Researcher: The target is a protein from Lentisphaera annotated as a transaldolase, possibly just one domain of it, and the binder is a nanobody.

Target sequence: MKVENFDQLALKNVAHKCDVKRQRFLEKGDIPFLTNFSRAFFEVGQKVEAHVHEDMHEVFFVLKGEGEMEVDGEVFEIKCNDAIWIEAGESHQIQALSPLELLYFGLEEKE

Starting nanobody: DVQLVESGGGLVQPGGSLRLSCAASESFFGTSSFAWYRQGPGEQRELVAVITGKGNAYYADSVKGRFTISRDNAKNMVYLLMSNLRPEDTAVYYCNRALWGPWGQGTQVTVSS

Modelled complex:
């Protein structure tokens, strides 16, 4: 059993060039197939650039705010209480329209 | 085949005001969220204001309180009212749907005495 308050977890950049901050509760190796379980914070206009995970699915949940996602060329808005499944092999990017908070986790299709 | 056109830029003194306009084709406008971006000399393009399809407005901290974004769905128009302009607001201003790739020509805003 592991219990943590996300507010106590370290803030780190989600990517090298991106200032979007995240807190990571679970990492790869903690649970079979799970790559991470994290919370991210976007300021207005911050973006995570388009990328693809060939063998990993991602699920996002919008805790607060509004944003847009592009998935394989299709753009749609996301807002508080939306859940989003990005399938393995789908290209996706995210931009905050407001201050935006996301929970998210990744699942590998195989070990 | 133009999907949006920015206009309304010009030369203005510090403390002045300008209203930028973005005319979009009906199909491009739709119910999309629109944003104004700007790019200063030698800088990356940055988002400054957003208006959602439902009419909620959001602003970057650098322009909050000075800029107002609005939309007119009947005319397929998005506006940016810029007040209390400063020299650091000098940039080419672009309107676009959020996360959309193609950019228009933009409209130049120059704030100088």

What is the site like?

Modeller: It spans several strands and adjoining loops, where glutamates mix with uncharged and hydrophobic side chains. Every structure and binding effect here is a computed prediction, not a measurement. Numbering is sequential along each chain, with no antibody scheme. Each mutant is compared with the baseline, the best design so far, initially the starting nanobody.

Researcher: Take serine in place of Phe28 and of Gly30 in CDR1, with aspartate in place of Asn56 in CDR2. The baseline has no reliable pose, so their contacts are unknown. Does this mutant stick better?

Modeller: No, predicted binding is worse. It has no reliable pose either, so contacts cannot explain why.

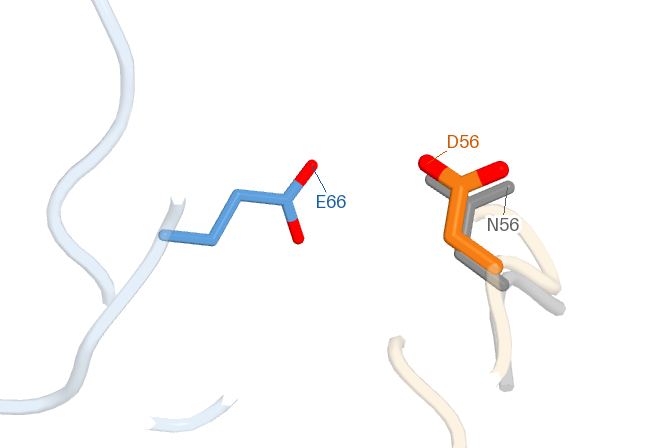
Aspartate in place of Asn56 near target Glu66, with old side chains gray, new ones orange and target residues blue. The close-ups each come from a single predicted structure, whose polar contacts are dashed; a bond that most other predictions lack is treated as absent in the text.

Researcher: Compare phenylalanine in place of Thr52, in CDR2, with the baseline. Which binds more tightly?

Modeller: The baseline, in the predictions. The added ring brings no settled pose.

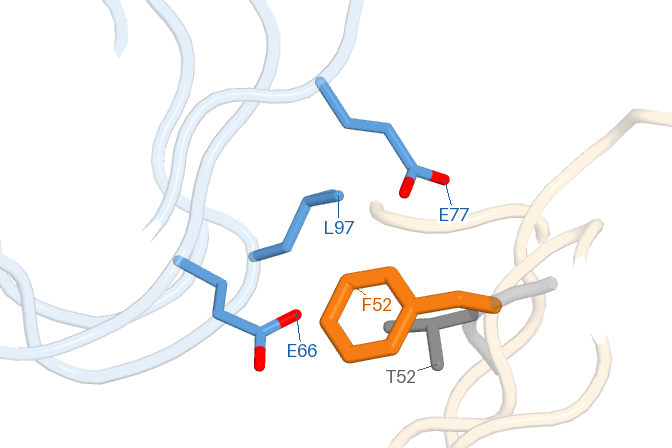
Phenylalanine in place of Thr52, with target Glu66, Glu77 and Leu97.

Researcher: Should I expect tyrosine in place of Ser32 in CDR1, aspartate in place of Asn56 and asparagine in place of Tyr58 in CDR2 to change binding?

Modeller: Yes, a change for the worse is predicted. The pose stays uncertain, and no single substitution can be blamed.

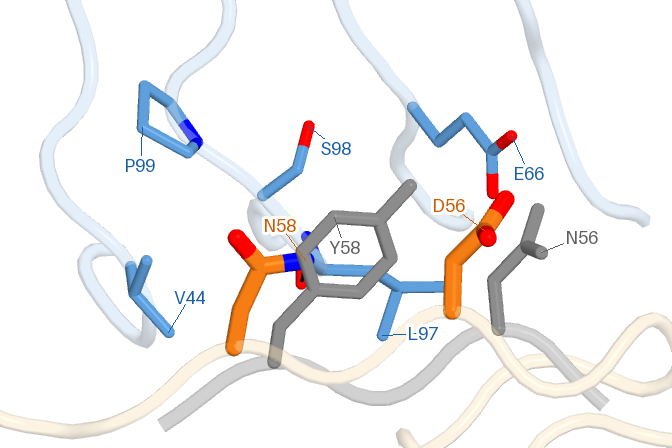
Asparagine in place of Tyr58 and aspartate in place of Asn56, with target Val44, Glu66 and Leu97.

Researcher: With leucine in place of both Asn56 and Tyr58, and glutamine in place of Leu99 in CDR3, is the binder less sticky?

Modeller: Yes, as modelled, and it still has no defined position on the target.

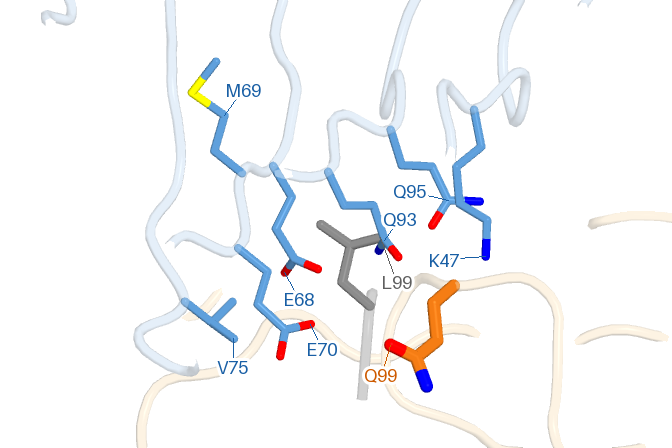
Glutamine in place of Leu99, with target Glu68, Met69, Glu70 and Val75.

Researcher: Does arginine in place of Asn56, with lysine in place of Ala98 and tyrosine in place of Leu99 in CDR3, improve binding?

Modeller: No, computed binding weakens. Despite the target's glutamates, adding these positive charges yields no trustworthy pose.

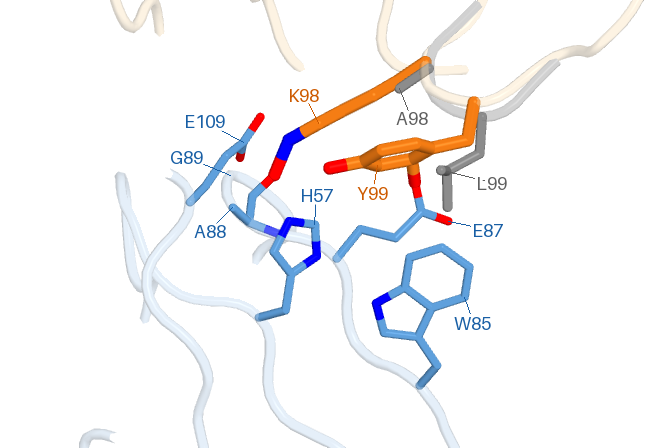
Tyrosine in place of Leu99 and lysine in place of Ala98, overlaid on the mutant's pose near target His57, Trp85 and Glu87.

Researcher: Which binds more tightly, the baseline or a mutant with threonine in place of Ser33, in CDR1?

Modeller: The baseline is predicted to. Threonine adds only a methyl group, and without a pose the cause is unclear.

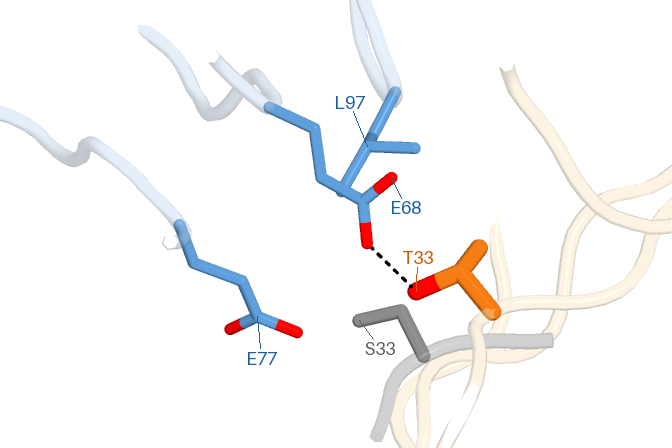
Threonine in place of Ser33, with target Glu68, Glu77 and Leu97.

Researcher: Does asparagine in place of Ser33, with isoleucine in place of Ala98 and phenylalanine in place of Leu99, leave binding intact or change it?

Modeller: Predicted binding becomes far better, and a defined pose appears. Asn33 hydrogen-bonds to the target's Glu68 and Glu77. Ile98 rests against the target's Glu68, Gln95 and Leu97, while Phe99 covers its Glu68, Met69, Glu70, Val75, Gln93 and Gln95.

The larger hydrophobic side chains probably bury more surface, including the carbon stems of polar residues, while the amide donates hydrogen bonds to carboxylates. The three share the credit, and this mutant becomes the baseline.

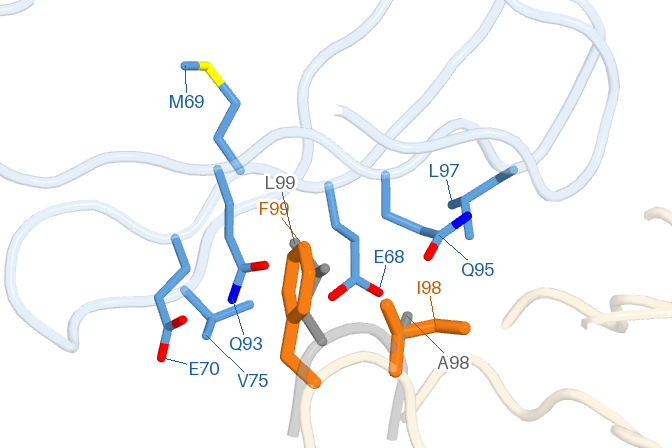
Phenylalanine in place of Leu99 and isoleucine in place of Ala98, with target Glu68, Val75, Gln95 and Leu97.

Researcher: Thr52 now just grazes the target's Glu66 and Leu97. With phenylalanine in its place, is the binder less sticky?

Modeller: Yes, it is expected to be. The ring meets the target's Val44, Gly45 and Leu97, but in a different pose, suggesting that the original arrangement cannot accommodate it.

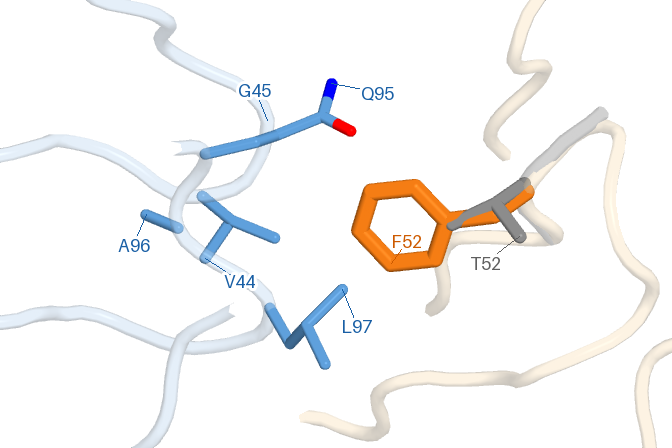
Phenylalanine in place of Thr52, overlaid on the mutant's pose with target Val44, Gly45 and Leu97.

Researcher: Consider tyrosine in place of Thr52, arginine in place of Asn56 and serine in place of Tyr58. Asn56 brushes the target's Glu66. Tyr58 hydrogen-bonds to that glutamate and lies against it and the target's Val44, Leu97 and Ser98. Does binding improve?

Modeller: No, it is predicted to be far worse, with no dependable pose. Losing the broad ring at 58 and crowding 52 could both contribute.

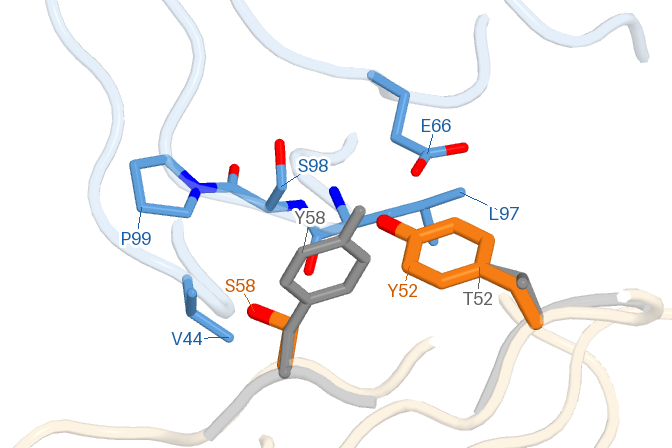
Serine in place of Tyr58 and tyrosine in place of Thr52, overlaid on the baseline pose with target Val44, Glu66 and Leu97.

Researcher: Next is aspartate in place of Asn33, which bonds to two target glutamates, with valine in place of Thr52 and methionine in place of Tyr58. Mutant or baseline?

Modeller: The baseline, by a wide predicted margin; the mutant's pose is unresolved. Aspartate may repel those glutamates, and methionine lacks tyrosine's hydroxyl.

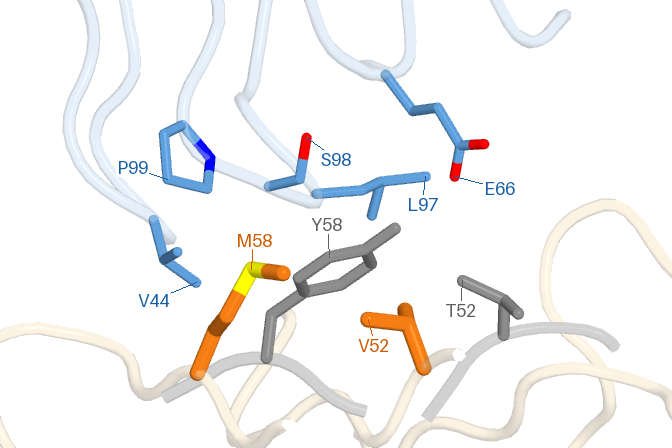
Methionine in place of Tyr58 and valine in place of Thr52, with target Val44, Glu66 and Leu97.

Researcher: Ser32 has no lasting contact with the target. Should tyrosine in its place, on its own, change binding?

Modeller: Yes, for the better in the predictions, so it joins the baseline. Tyr32 makes no lasting contact either, leaving the gain unexplained.

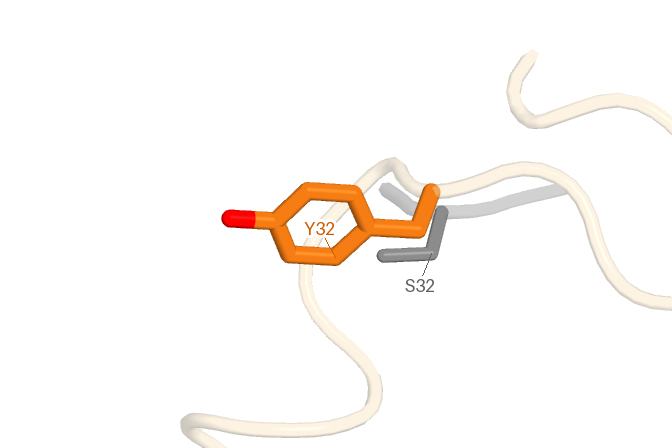
Tyrosine in place of Ser32, with no target residue close enough to draw.

Researcher: Take serine in place of Gly30, lysine in place of Gly53 in CDR2 and aspartate in place of Gly101 in CDR3. None of these glycines steadily touches the target. Is this less sticky?

Modeller: No, it is modelled as stickier, and all three carry forward. Lys53 forms a salt bridge with the target's Glu77, which loses its hydrogen bond from the binder's Asn33. Ser30 and Asp101 make no steady contacts. The charge pair is a plausible cause, but replacing flexible glycines might also stiffen the loops.

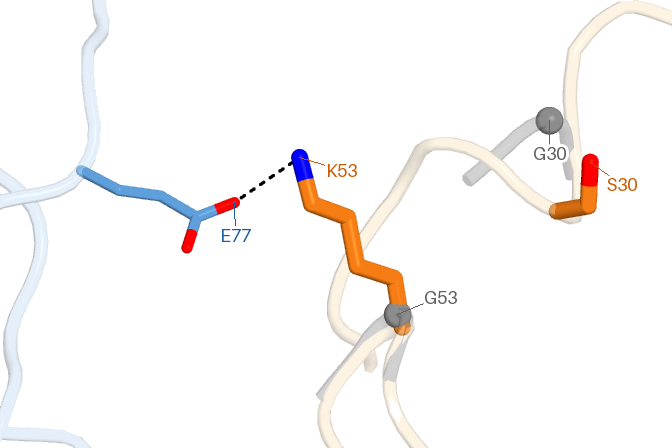
Lysine in place of Gly53 and serine in place of Gly30, with target Glu77.

Researcher: In this baseline, Thr52 only skims the target's Glu66. Does phenylalanine in its place help?

Modeller: No, predicted binding is far worse. The ring lies against the target's Gly45 and Leu97, and again the pose changes, which suggests too much bulk.

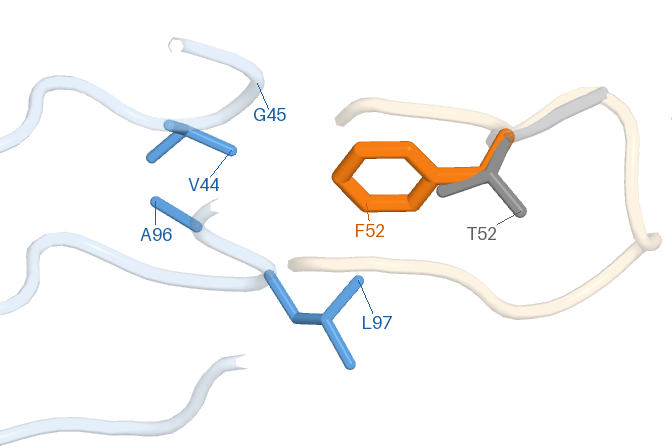
Phenylalanine in place of Thr52, overlaid on the mutant's pose with target Val44, Gly45 and Leu97.

Researcher: Compare arginine in place of Asn33, methionine in place of Thr52 and tryptophan in place of Ile98 with the baseline. Asn33 bonds to the target's Glu68, and Ile98 contacts its Glu68, Gln95 and Leu97. Which binds more tightly?

Modeller: The baseline, by far, as computed. The mutant has no clear pose, perhaps because three larger side chains overfill the interface.

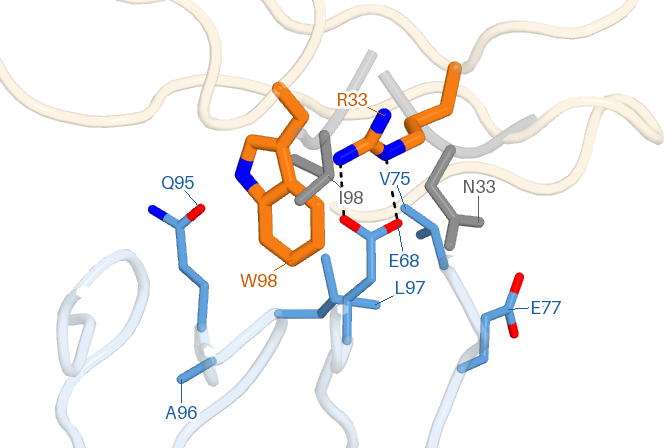
Tryptophan in place of Ile98 and arginine in place of Asn33, with target Glu68, Glu77, Gln95 and Leu97.

Researcher: What about tryptophan in place of Tyr58, serine in place of Tyr59 in CDR2 and proline in place of Phe99? Tyr58 keeps its contacts, Tyr59 grazes the target's Val44, and Phe99's patch now includes the target's Ile94. Does binding stay intact?

Modeller: No, expect a large drop, with no credible pose. Two broadly contacting rings change together, and proline may also distort CDR3.

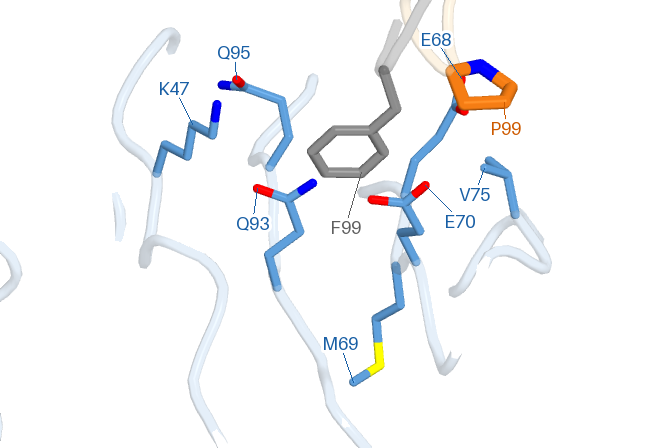
Proline in place of Phe99, overlaid on the baseline pose with target Glu68, Met69, Val75 and Gln95.

Researcher: With only asparagine in place of Tyr58, the residue bonded to the target's Glu66, is the binder less sticky?

Modeller: Yes, predicted binding weakens. Asn58 still touches the target's Val44, Leu97 and Ser98 and hydrogen-bonds to the Leu97 backbone, but loses Glu66. The binder's Asn33 regains its bond to the target's Glu77 and touches Leu97. These gains apparently cannot replace tyrosine's ring and reach.

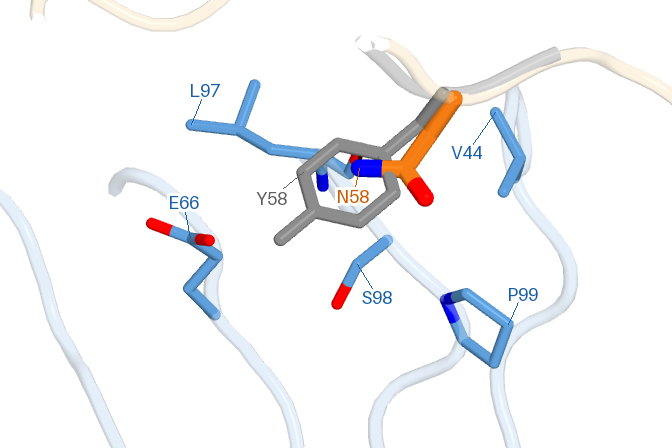
Asparagine in place of Tyr58, with target Val44, Glu66, Leu97 and Ser98.

Researcher: Take threonine in place of Val50, a CDR2 residue resting on the target's Leu97, with arginine in place of Asn56 and alanine in place of Tyr58. Does it stick better?

Modeller: No, far worse in the model. Thr50 keeps the contact with the target's Leu97 and bonds to its backbone, Arg56 forms a salt bridge with the target's Glu66, and Asn33 makes the same gains as before. But Ala58 touches only the target's Ser98, so lost packing probably outweighs the new polar bonds.

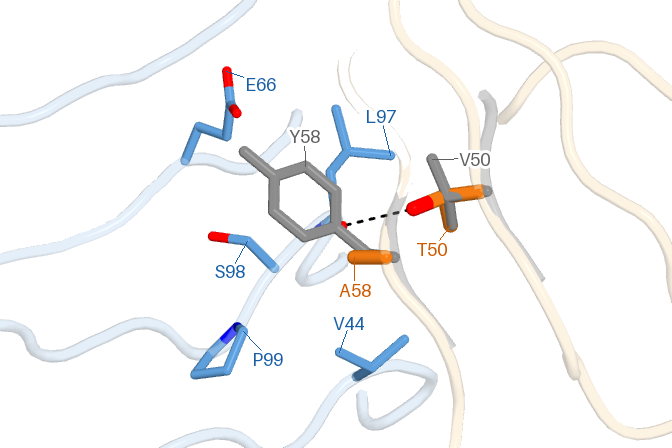
Alanine in place of Tyr58 and threonine in place of Val50, with target Val44, Glu66, Leu97 and Ser98.

Researcher: Now lysine in place of Asn33, and leucine in place of both Val50 and Tyr58, changing residues that meet the target's Glu68, Leu97 and Glu66. Which binds more tightly, mutant or baseline?

Modeller: The baseline is strongly favored in the predictions, and the mutant has no stable placement. Hydrophobicity alone may not suffice at 58, though the other substitutions could contribute.

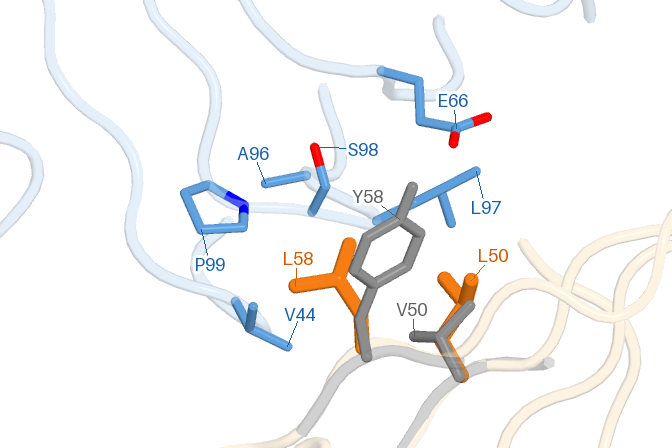
Leucine in place of Tyr58 and of Val50, overlaid on the baseline pose with target Val44, Glu66 and Leu97.

Researcher: Should threonine alone in place of Tyr58, which spans the target's Val44, Glu66, Leu97 and Ser98, leave binding intact?

Modeller: No, predicted binding falls sharply and the pose becomes uncertain. Threonine keeps a hydroxyl, but is probably too short to reach the target's Glu66 or cover the ring's footprint.

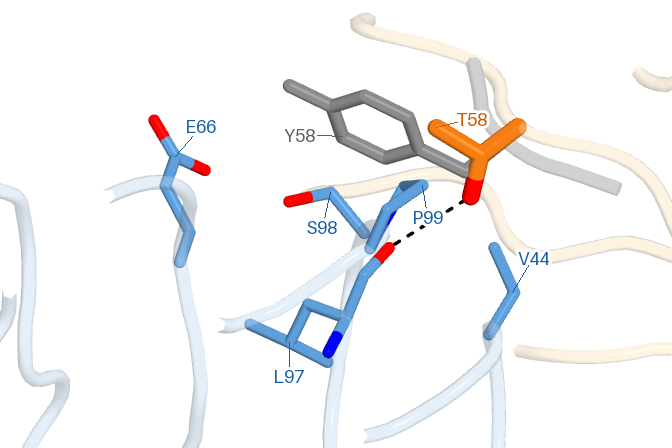
Threonine in place of Tyr58, with target Val44, Glu66, Leu97 and Ser98.

Researcher: Which design is best overall?

Modeller: The one carrying Ser30, Tyr32, Asn33, Lys53, Ile98, Phe99 and Asp101. Its predicted binding is far better than the starting nanobody's, with moderate confidence in the interface.

Final sequence: DVQLVESGGGLVQPGGSLRLSCAASESFFSTYNFAWYRQGPGEQRELVAVITKKGNAYYADSVKGRFTISRDNAKNMVYLLMSNLRPEDTAVYYCNRIFWDPWGQGTQVTVSS

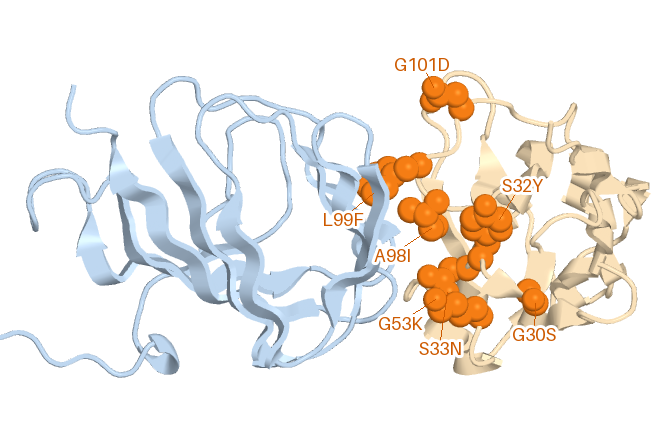
The final complex, with the target pale blue, the binder pale orange and side chains that differ from the start as orange spheres.

Researcher: What does this target want from a binder?

Modeller: The predictions favor broad packing with well-placed polar partners for its glutamates. In CDR3, that means branched, hydrophobic Ile98 and aromatic Phe99 over the strands around the target's Glu68 and Gln95. In CDR2, Tyr58 has the most direct support, supplying a ring and a hydroxyl that reaches the target's Glu66. The binder's Val50 and framework Leu47 add hydrophobic contacts with the target's Leu97 and Gly45, respectively.

A neutral donor at binder position 33 appears to suit the target's Glu68, and a positive charge at 53 its Glu77, though neither is tested alone. Tyr32 is favored without direct contact. The binder's Asp61 sits near the like-charged target Glu43, a possible weakness left untested.

The predictions argue against bulk at 52, against replacing Tyr58, and against trading packing for extra polar bonds. Charged residues at 33 also fare poorly, although always alongside other substitutions.